The starting design is an 81-residue helical minibinder that lays its first and third helices against an acidic face of the divalent-cation tolerance protein CutA.

Target sequence: MTDNASDKKIVFTTSGTKEEAEDIAWALVERKLAACVNIVALTSIFRWKNEIESSPEFLLIIKTTAAAFERVRDAIKELNSYEMPECIQLPIEAGSEVYLKWIAESVE

Starting binder: SEELRKKIKRLILRTEIFIRRVEERLAKGEGEAELRELLAQLRHILALLQRMEEEGASEEEFQQAFRMRRQVRRQFEEIRQ

The two are predicted to dock like this:
Amino acid sequence: MTDNASDKKIVFTTSGTKEEAEDIAWALVERKLAACVNIVALTSIFRWKNEIESSPEFLLIIKTTAAAFERVRDAIKELNSYEMPECIQLPIEAGSEVYLKWIAESVE
Amino acid sequence: SEELRKKIKRLILRTEIFIRRVEERLAKGEGEAELRELLAQLRHILALLQRMEEEGASEEEFQQAFRMRRQVRRQFEEIRQ
């Protein structure tokens, strides 16, 4: 069992604009709630009120720790313009030891 | 409206974040004159938003502040490090 990976997490959230995504990402790193945030332009396809909709959005891939998750979630709620923003946590099953240590050292 | 008030509060917070981002880059000493001008514009936008929060605003006034901030961000991204 890799012990260094068990407390590192990836968190996903989405934002409707690049500007908002960048503000959220900057705040998370500045507050030491994330080691890194990738921002990826994408298209979301989803059902809403009995219609399938397509919308351009921005995915934030947040590298953080399990201990920081609730603070990450709260920052997203504060800053994301969506009323109920996506905020899901995924485990990291394995990673290079150096990279996983860097996540831990960057997050408080 | 309640929805507009939430939008104004959120943009205040995001503008404060952006101001700190500009200040950190300014501290590195690159693009100083351009960054100082952008910082002044952001502080003006922040003051407008704060007044809107206290006194109320129309959706049109909010959208104008939003567009001003977007223009500052475009200019910020054009400044070389």
């Amino acid at each position: 069992m890799t012990d260094n990976a068990s407390d590192k997490k990836i968190v996903f959230t989405t934002s409707g604009t690049k500007e908002e995504a960048e503000d959220i990402a900057w705040a998370l790193v500045e507050r030491k709630l994330a080691a890194c945030v990738n921002i990826v332009a994408l298209t979301s396809i989803f059902r809403w009120k009995n219609e399938i909709e397509s919308s351009p959005e921005f995915l934030l891939i947040i590298k953080t720790t399990a201990a920081a998750f609730e603070r990450v979630r709260d920052a997203i709620k504060e800053l994301n313009s969506y009323e109920m923003p996506e905020c899901i946590q995924l485990p990291i099953e394995a990673g290079s030891e150096v990279y996983l240590k860097w996540i831990a050292e960057s997050v408080e | 409206s309640e929805e507009l008030r939430k939008k104004i509060k959120r943009l205040i917070l995001r503008t404060e974040i952006f101001i700190r981002r500009v200040e950190e880059r300014l501290a590195k000493g690159e693009g100083e004159a351009e960054l100082r001008e952008l910082l002044a514009q952001l502080r003006h936008i922040l003051a407008l938003l704060q007044r809107m929060e206290e006194e109320g605003a129309s959706e049109e006034e909010f959208q104008q502040a939003f567009r001003m901030r977007r223009q500052v961000r475009r200019q910020f991204e054009e400044i070389r490090q």

From binder helix 1, Arg14, Arg20 and Arg21 pair with the target's Glu20, Glu22, Asp23 and Glu30. Binder Leu13 and Ile17 cover a nonpolar patch formed by target Trp26, Ala27 and Leu79, while Arg10 lies along the adjoining loop. Helix 3 brings Arg69, Arg70 and Arg73 to the target's Glu19, Glu22 and Asp23. All structures and binding changes here are computed predictions, with nothing measured at the bench.

The first round changes binder Arg20 to Ile and is predicted to weaken binding greatly. The arginine forms a salt bridge with target Glu30, whereas the short, uncharged isoleucine finds no lasting partner and the binder sits differently. That ion pair may help to position helix 1.

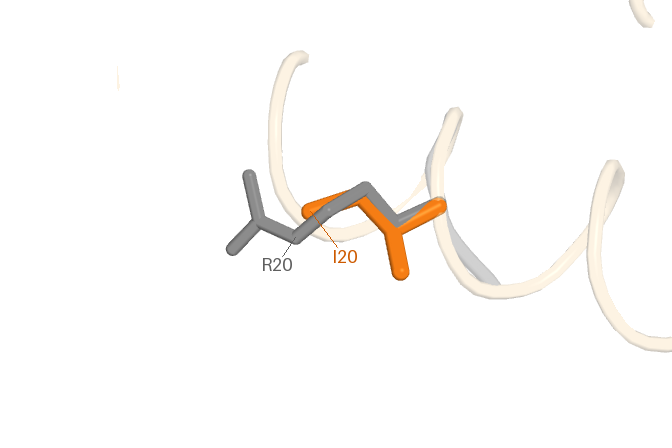
Arg20 to Ile, with the old side chain gray and the new one orange; target residues, blue in close-ups, are too distant to appear here. In every panel, a dashed line is a polar contact in that particular model; a bond that most other predictions lack is treated as absent in the text.

Round 2 combines Arg14 to Lys, Ile17 to Gly, Arg20 to Lys and Arg70 to Tyr, and the variant is predicted to bind far worse. It has no reliable placement, so its contacts cannot be read. Glycine removes the side chain covering target Trp26, Ala27 and Leu79 and tends to loosen helices, but any of the replacements could contribute.

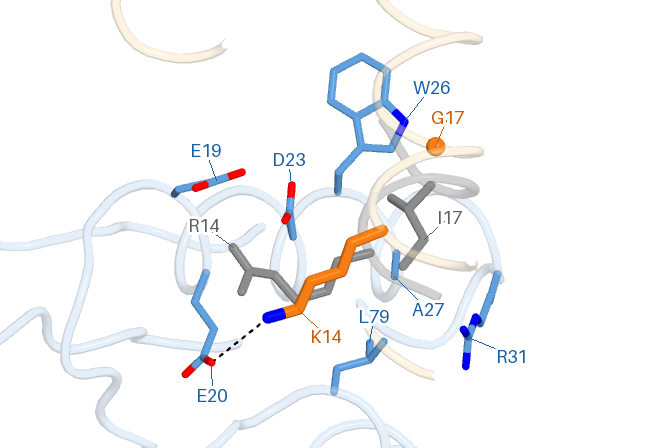
Arg14 to Lys and Ile17 to Gly, near target Glu20, Asp23, Trp26 and Leu79.

Making Arg10 to Phe, Arg20 to Tyr, Arg70 to His and Glu77 to Asp together is predicted to weaken binding severely. The arginines that pair with target Glu30 and Glu19 are gone, a plausible cost, though the complex is too uncertain to inspect.

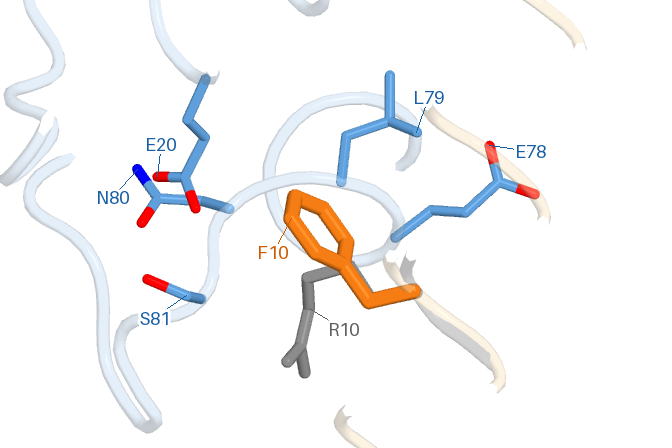
Arg10 to Phe, overlaid beside target Leu79, Asn80 and Ser81.

With Arg20 to Ser, Arg69 to Asp, Arg70 to Ala and Arg73 to Gly, round 4 is predicted to bind much worse. No convincing docking emerges. Helix 3 gives up the positive charges facing target Glu19, Glu22 and Asp23, and gains an aspartate that these acids probably repel.

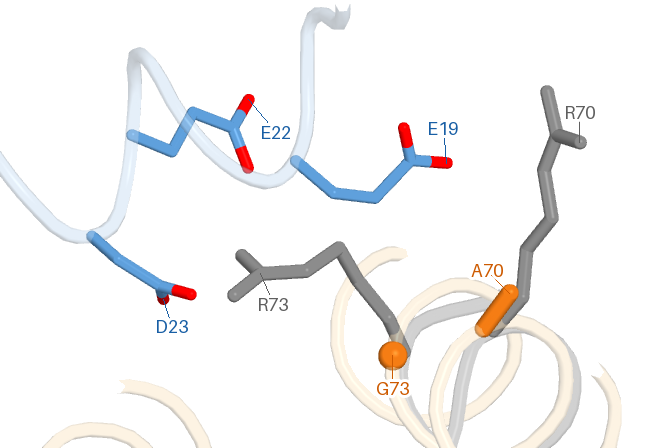
Arg73 to Gly and Arg70 to Ala, overlaid opposite target Glu19, Glu22 and Asp23.

Arg10 to Asn, on its own, is predicted to weaken binding. Arginine rests along target Leu79, Asn80 and Ser81; the shorter asparagine still touches Ser81 and hydrogen-bonds to the Leu79 backbone. That bond apparently cannot offset the reduced packing and the loss of the salt bridge between binder Arg21 and target Glu22.

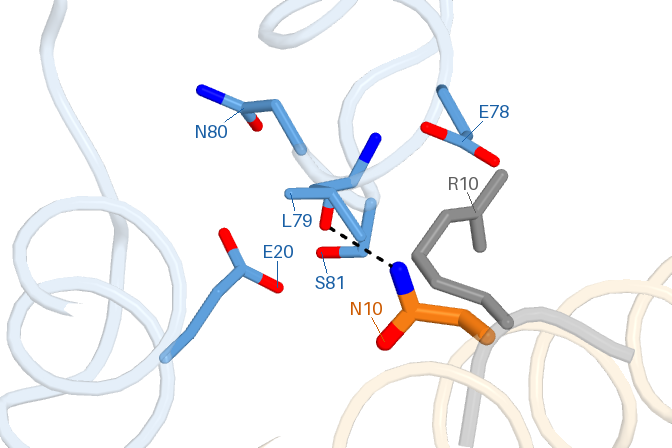
Arg10 to Asn, with target Leu79, Asn80 and Ser81.

Round 6 brings Arg10 to Phe, Leu13 to Tyr, Arg21 to Ile and Arg73 to Glu, which together are predicted to weaken binding sharply. The binding mode is unresolved. One possible cause is that target Glu22 loses its arginine partners and is offered another acid.

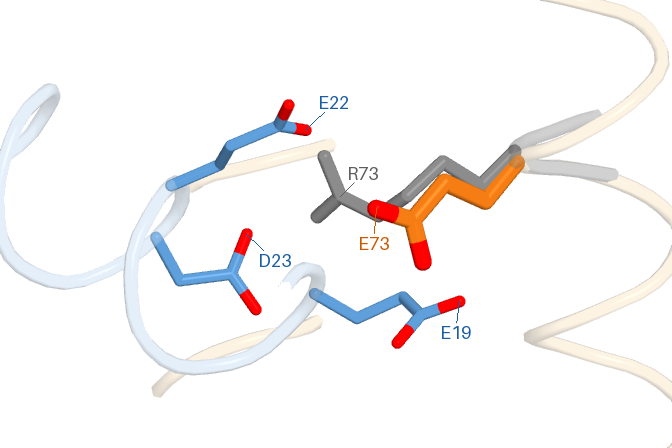
Arg73 to Glu, superimposed near target Glu19, Glu22 and Asp23.

Changing only Arg14 to Lys gives a design predicted to bind far worse. Arginine bridges target Glu20 and Asp23. Lysine keeps the Glu20 bridge and adds packing and a backbone hydrogen bond at target Leu79, but no longer pairs with Asp23. Since the charge is unchanged, the broad, forked shape of the guanidinium group seems to matter.

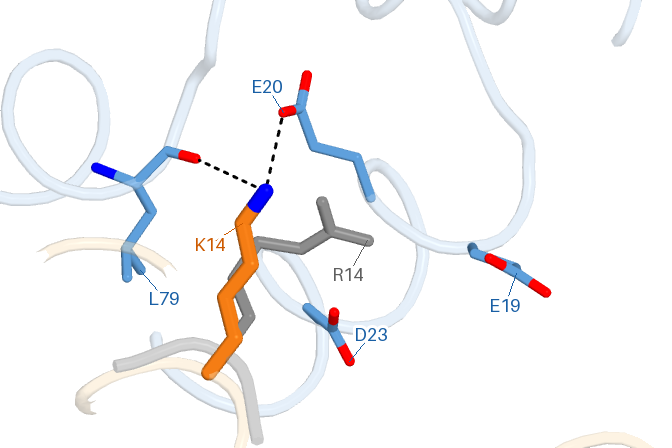
Arg14 to Lys, among target Glu20, Asp23 and Leu79.

In round 8, Arg21 to Trp is predicted to weaken binding greatly. The arginine both lies against target Trp26 and pairs with Glu22. An indole could in principle supply the packing but not the charge, which may be why the binder finds no clear seat.

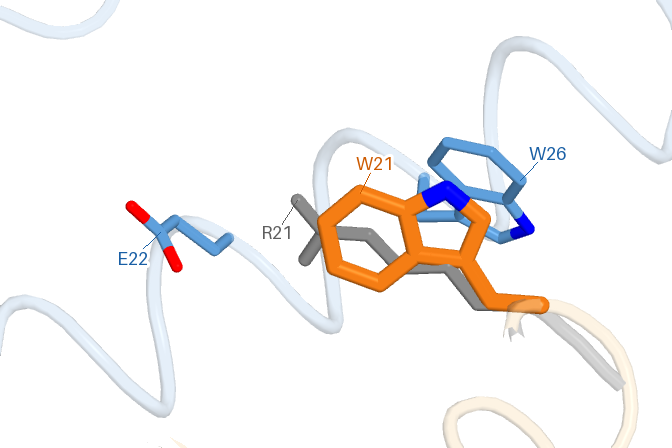
Arg21 to Trp, overlaid beside target Glu22 and Trp26.

The Leu13 to Phe variant is predicted to bind much worse. Leucine fits against target Glu78 and Leu79, where a larger, rigid ring may be hard to accommodate. Without a trustworthy model of the new complex, that remains a guess.

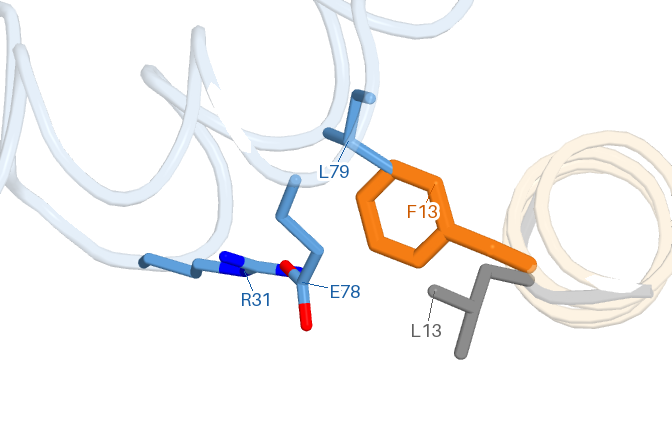
Leu13 to Phe, superimposed near target Arg31, Glu78 and Leu79.

Round 10 joins Arg10 to Leu, Arg14 to His, Arg21 to Trp and Arg69 to Asn, and is predicted to weaken binding drastically. The binder's position is poorly defined. Arg21 to Trp is already damaging alone, and removing the partners of target Glu20 and Asp23 is unlikely to compensate.

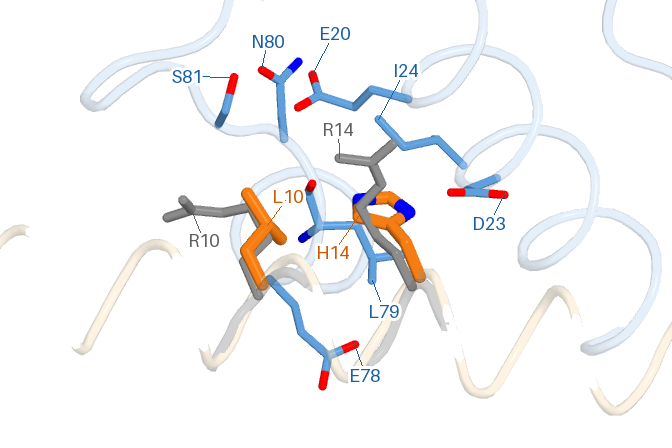
Arg10 to Leu and Arg14 to His, overlaid near target Glu20, Asp23, Leu79 and Ser81.

Next, Arg14 to Asn yields a binder predicted to bind worse. The salt bridges to target Glu20 and Asp23 disappear and the binder shifts, so that asparagine meets target Tyr82 and Glu83, hydrogen-bonding to the latter's backbone. A short, neutral amide seems unable to hold the original arrangement.

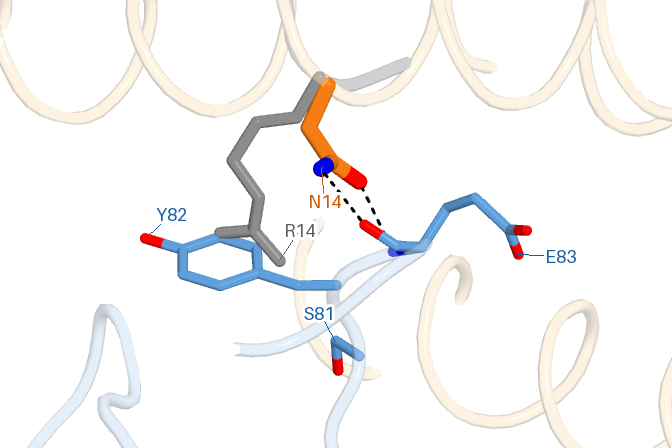
Arg14 to Asn, with target Ser81, Tyr82 and Glu83.

Lys6 to Leu, Arg14 to Ala, Phe18 to Tyr and Arg21 to Lys make up round 12, which is predicted to bind far worse. The side chains pairing with target Glu83, Glu20 and Asp23 are lost, but no dependable structure is available to help apportion the damage. The starting design remains the best design so far.

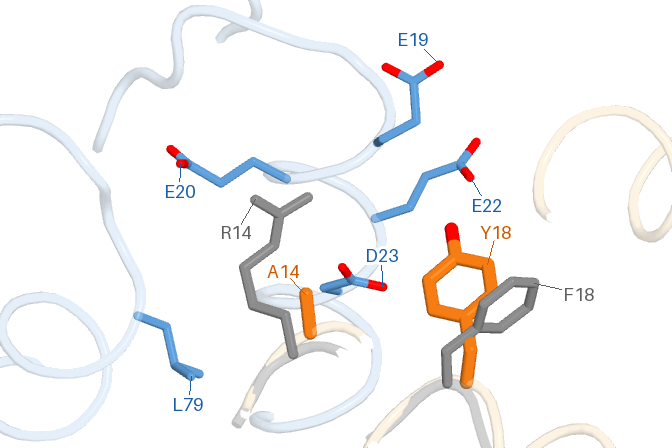
Arg14 to Ala and Phe18 to Tyr, overlaid near target Glu20, Glu22 and Asp23.

Arg10 to Met is predicted to weaken binding severely. Methionine offers a long, flexible chain to the target's Leu79 to Ser81 stretch, yet the docking becomes uncertain. This suggests that the position needs a polar or charged tip as well as reach.

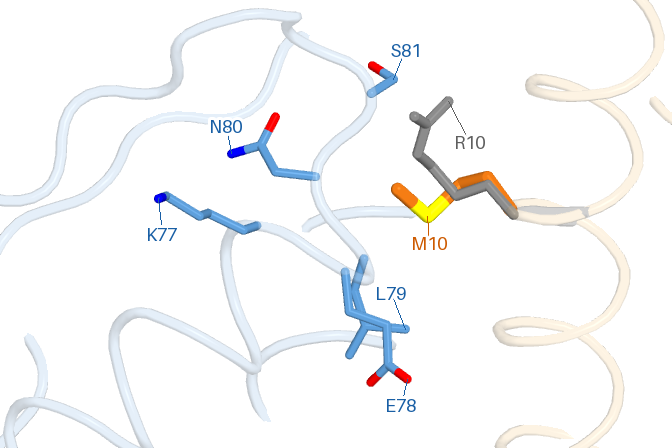
Arg10 to Met, superimposed beside target Lys77 through Ser81.

Round 14 changes Glu24 to Tyr and is predicted to strengthen binding. The glutamate, on helix 1, sits near the like charge of target Glu30, while tyrosine leans against target Trp26. Relieved repulsion and new aromatic packing probably both help, even though binder Arg20 now approaches the positive Arg31 of the target. Tyr24 is carried forward.

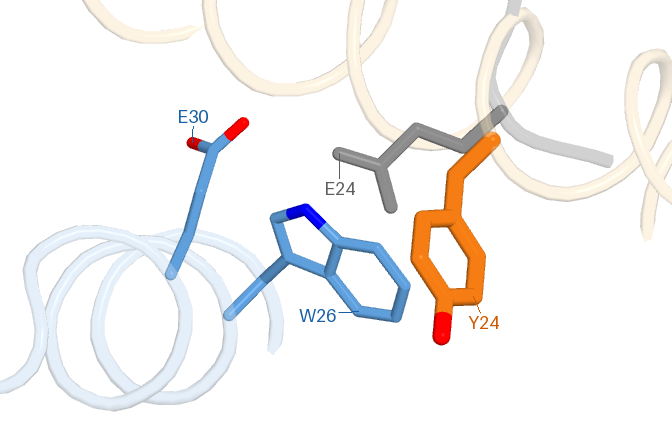
Glu24 to Tyr, with target Trp26 and Glu30.

On that background, the Arg14 to Met variant is predicted to bind far worse. Methionine keeps contact with target Glu20 and Asp23 and also reaches Leu79, but cannot make the Asp23 salt bridge that arginine has in this design. Filling the space is evidently insufficient.

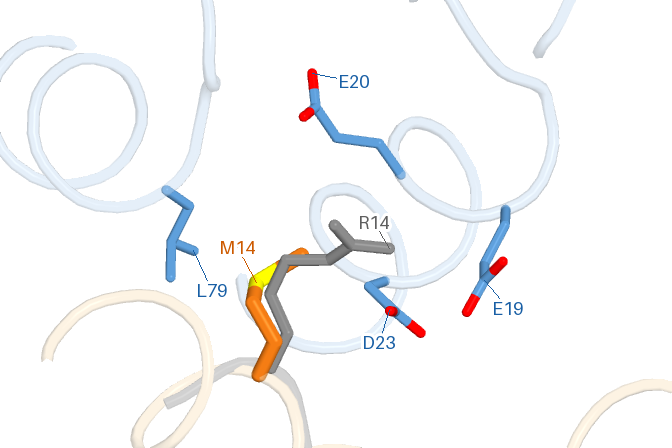
Arg14 to Met, among target Glu20, Asp23 and Leu79.

Arg73 to Tyr, in round 16, is predicted to strengthen binding. On helix 3, a salt bridge to target Glu22 gives way to a hydrogen bond, with the ring lying against both Glu19 and Glu22. Binder Glu77 also gains a salt bridge to target Lys18. A closer fit appears to outweigh the lost charge, and Tyr73 joins Tyr24 in the best design so far.

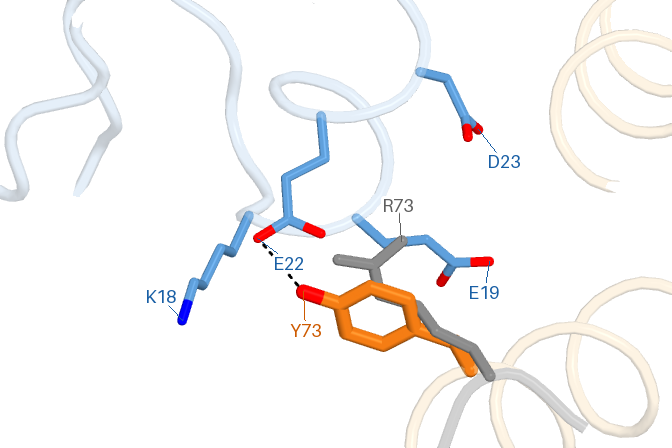
Arg73 to Tyr, with target Lys18, Glu19 and Glu22.

Round 17 combines Lys7 to Gln, Arg10 to Lys, Phe66 to Ala and Arg69 to Lys, and the result is predicted to bind better. Where Lys7 had no stable partner, Gln7 hydrogen-bonds to the backbone of target Ser81. Lys10 trades packing against target Leu79 and Ser81 for backbone hydrogen bonds to Lys77 and Asn80, near a helix end where a positive group is often welcome.

Lys69 retains the bridges to target Glu19 and Asp23 and now rests against Glu19, while position 66 stays out of contact. Binder Arg14 loses its Asp23 bridge but engages the target's Leu79 backbone. The loop hydrogen bonds are an attractive explanation, although no single replacement can be credited. All four are kept.

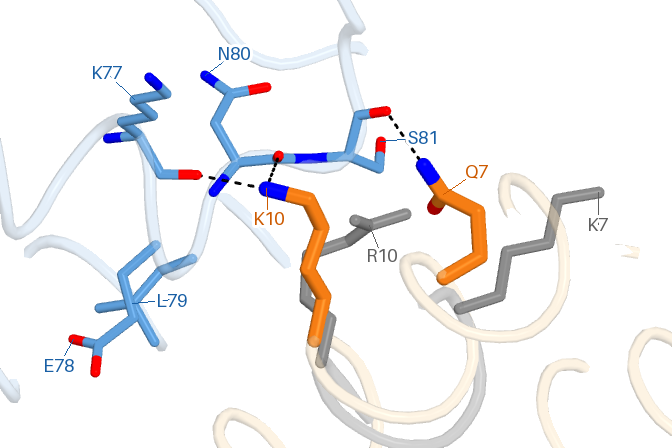
Arg10 to Lys and Lys7 to Gln, beside target Lys77, Asn80 and Ser81.

Arg70 to Trp is predicted to leave binding about the same. By now the arginine merely lies against target Glu19. Tryptophan does likewise and adds a hydrogen bond through its own backbone, while binder Lys69 loses its packing there. These changes may cancel, and Arg70 stays.

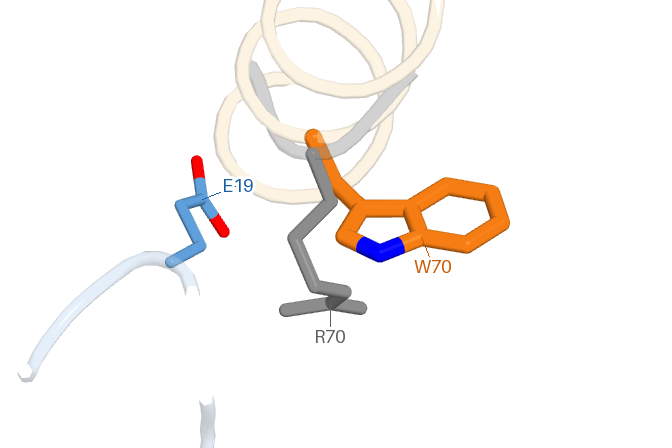
Arg70 to Trp, next to target Glu19.

In round 19, Arg14 to His is predicted to weaken binding. Histidine preserves the packing and the bond to the target's Leu79 backbone, and hydrogen-bonds to Asp23, but the Glu20 salt bridge is gone. Binder Gln7 also lets go of target Ser81. New links from binder Lys10 to the target's Glu78 backbone and from Arg21 to Asp23 apparently fail to cover these losses.

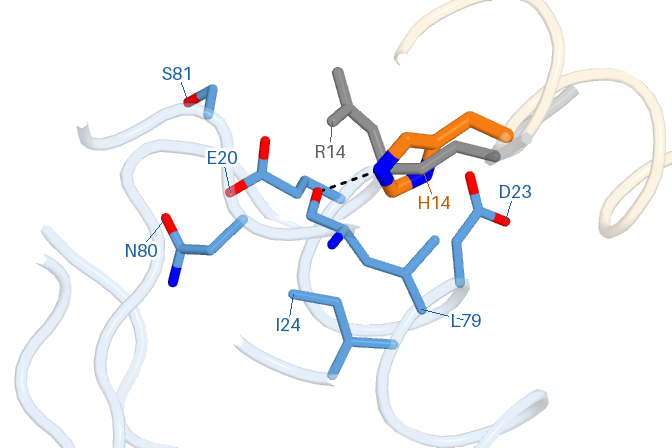
Arg14 to His, with target Glu20, Asp23, Leu79 and Ser81.

The best design overall comes from round 17 and is predicted to bind far better than the start. It carries Lys7 to Gln, Arg10 to Lys, Glu24 to Tyr, Phe66 to Ala, Arg69 to Lys and Arg73 to Tyr.

Final binder: SEELRKQIKKLILRTEIFIRRVEYRLAKGEGEAELRELLAQLRHILALLQRMEEEGASEEEFQQAARMKRQVYRQFEEIRQ

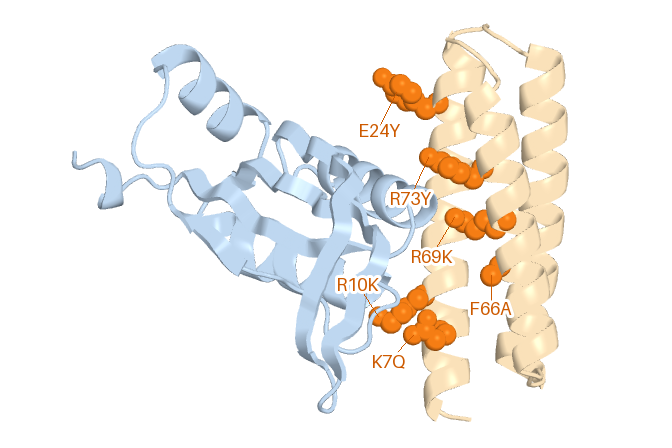
The final complex, with the target pale blue, the binder pale orange and side chains that differ from the start as orange spheres.

For this face of CutA, the predictions favor a compact nonpolar center ringed by long, positive side chains. Binder Leu13 and Ile17 supply the center, around target Leu79. Arginine at 14, facing target Glu20 and Asp23, outperforms every alternative tried, including lysine. Binder Arg20, Arg21 and a positive residue at 69 serve the other acids. Tyrosine suits position 24, against target Trp26, and position 73, against Glu19 and Glu22. Near the target loop, the favored combination has glutamine at 7 and lysine at 10, while position 70 tolerates tryptophan.

The predictions argue against neutral replacements at binder positions 10, 14, 20 and 21, an aromatic ring at 13, an acid close to target Glu30, and stripping several positive charges from the interface at once.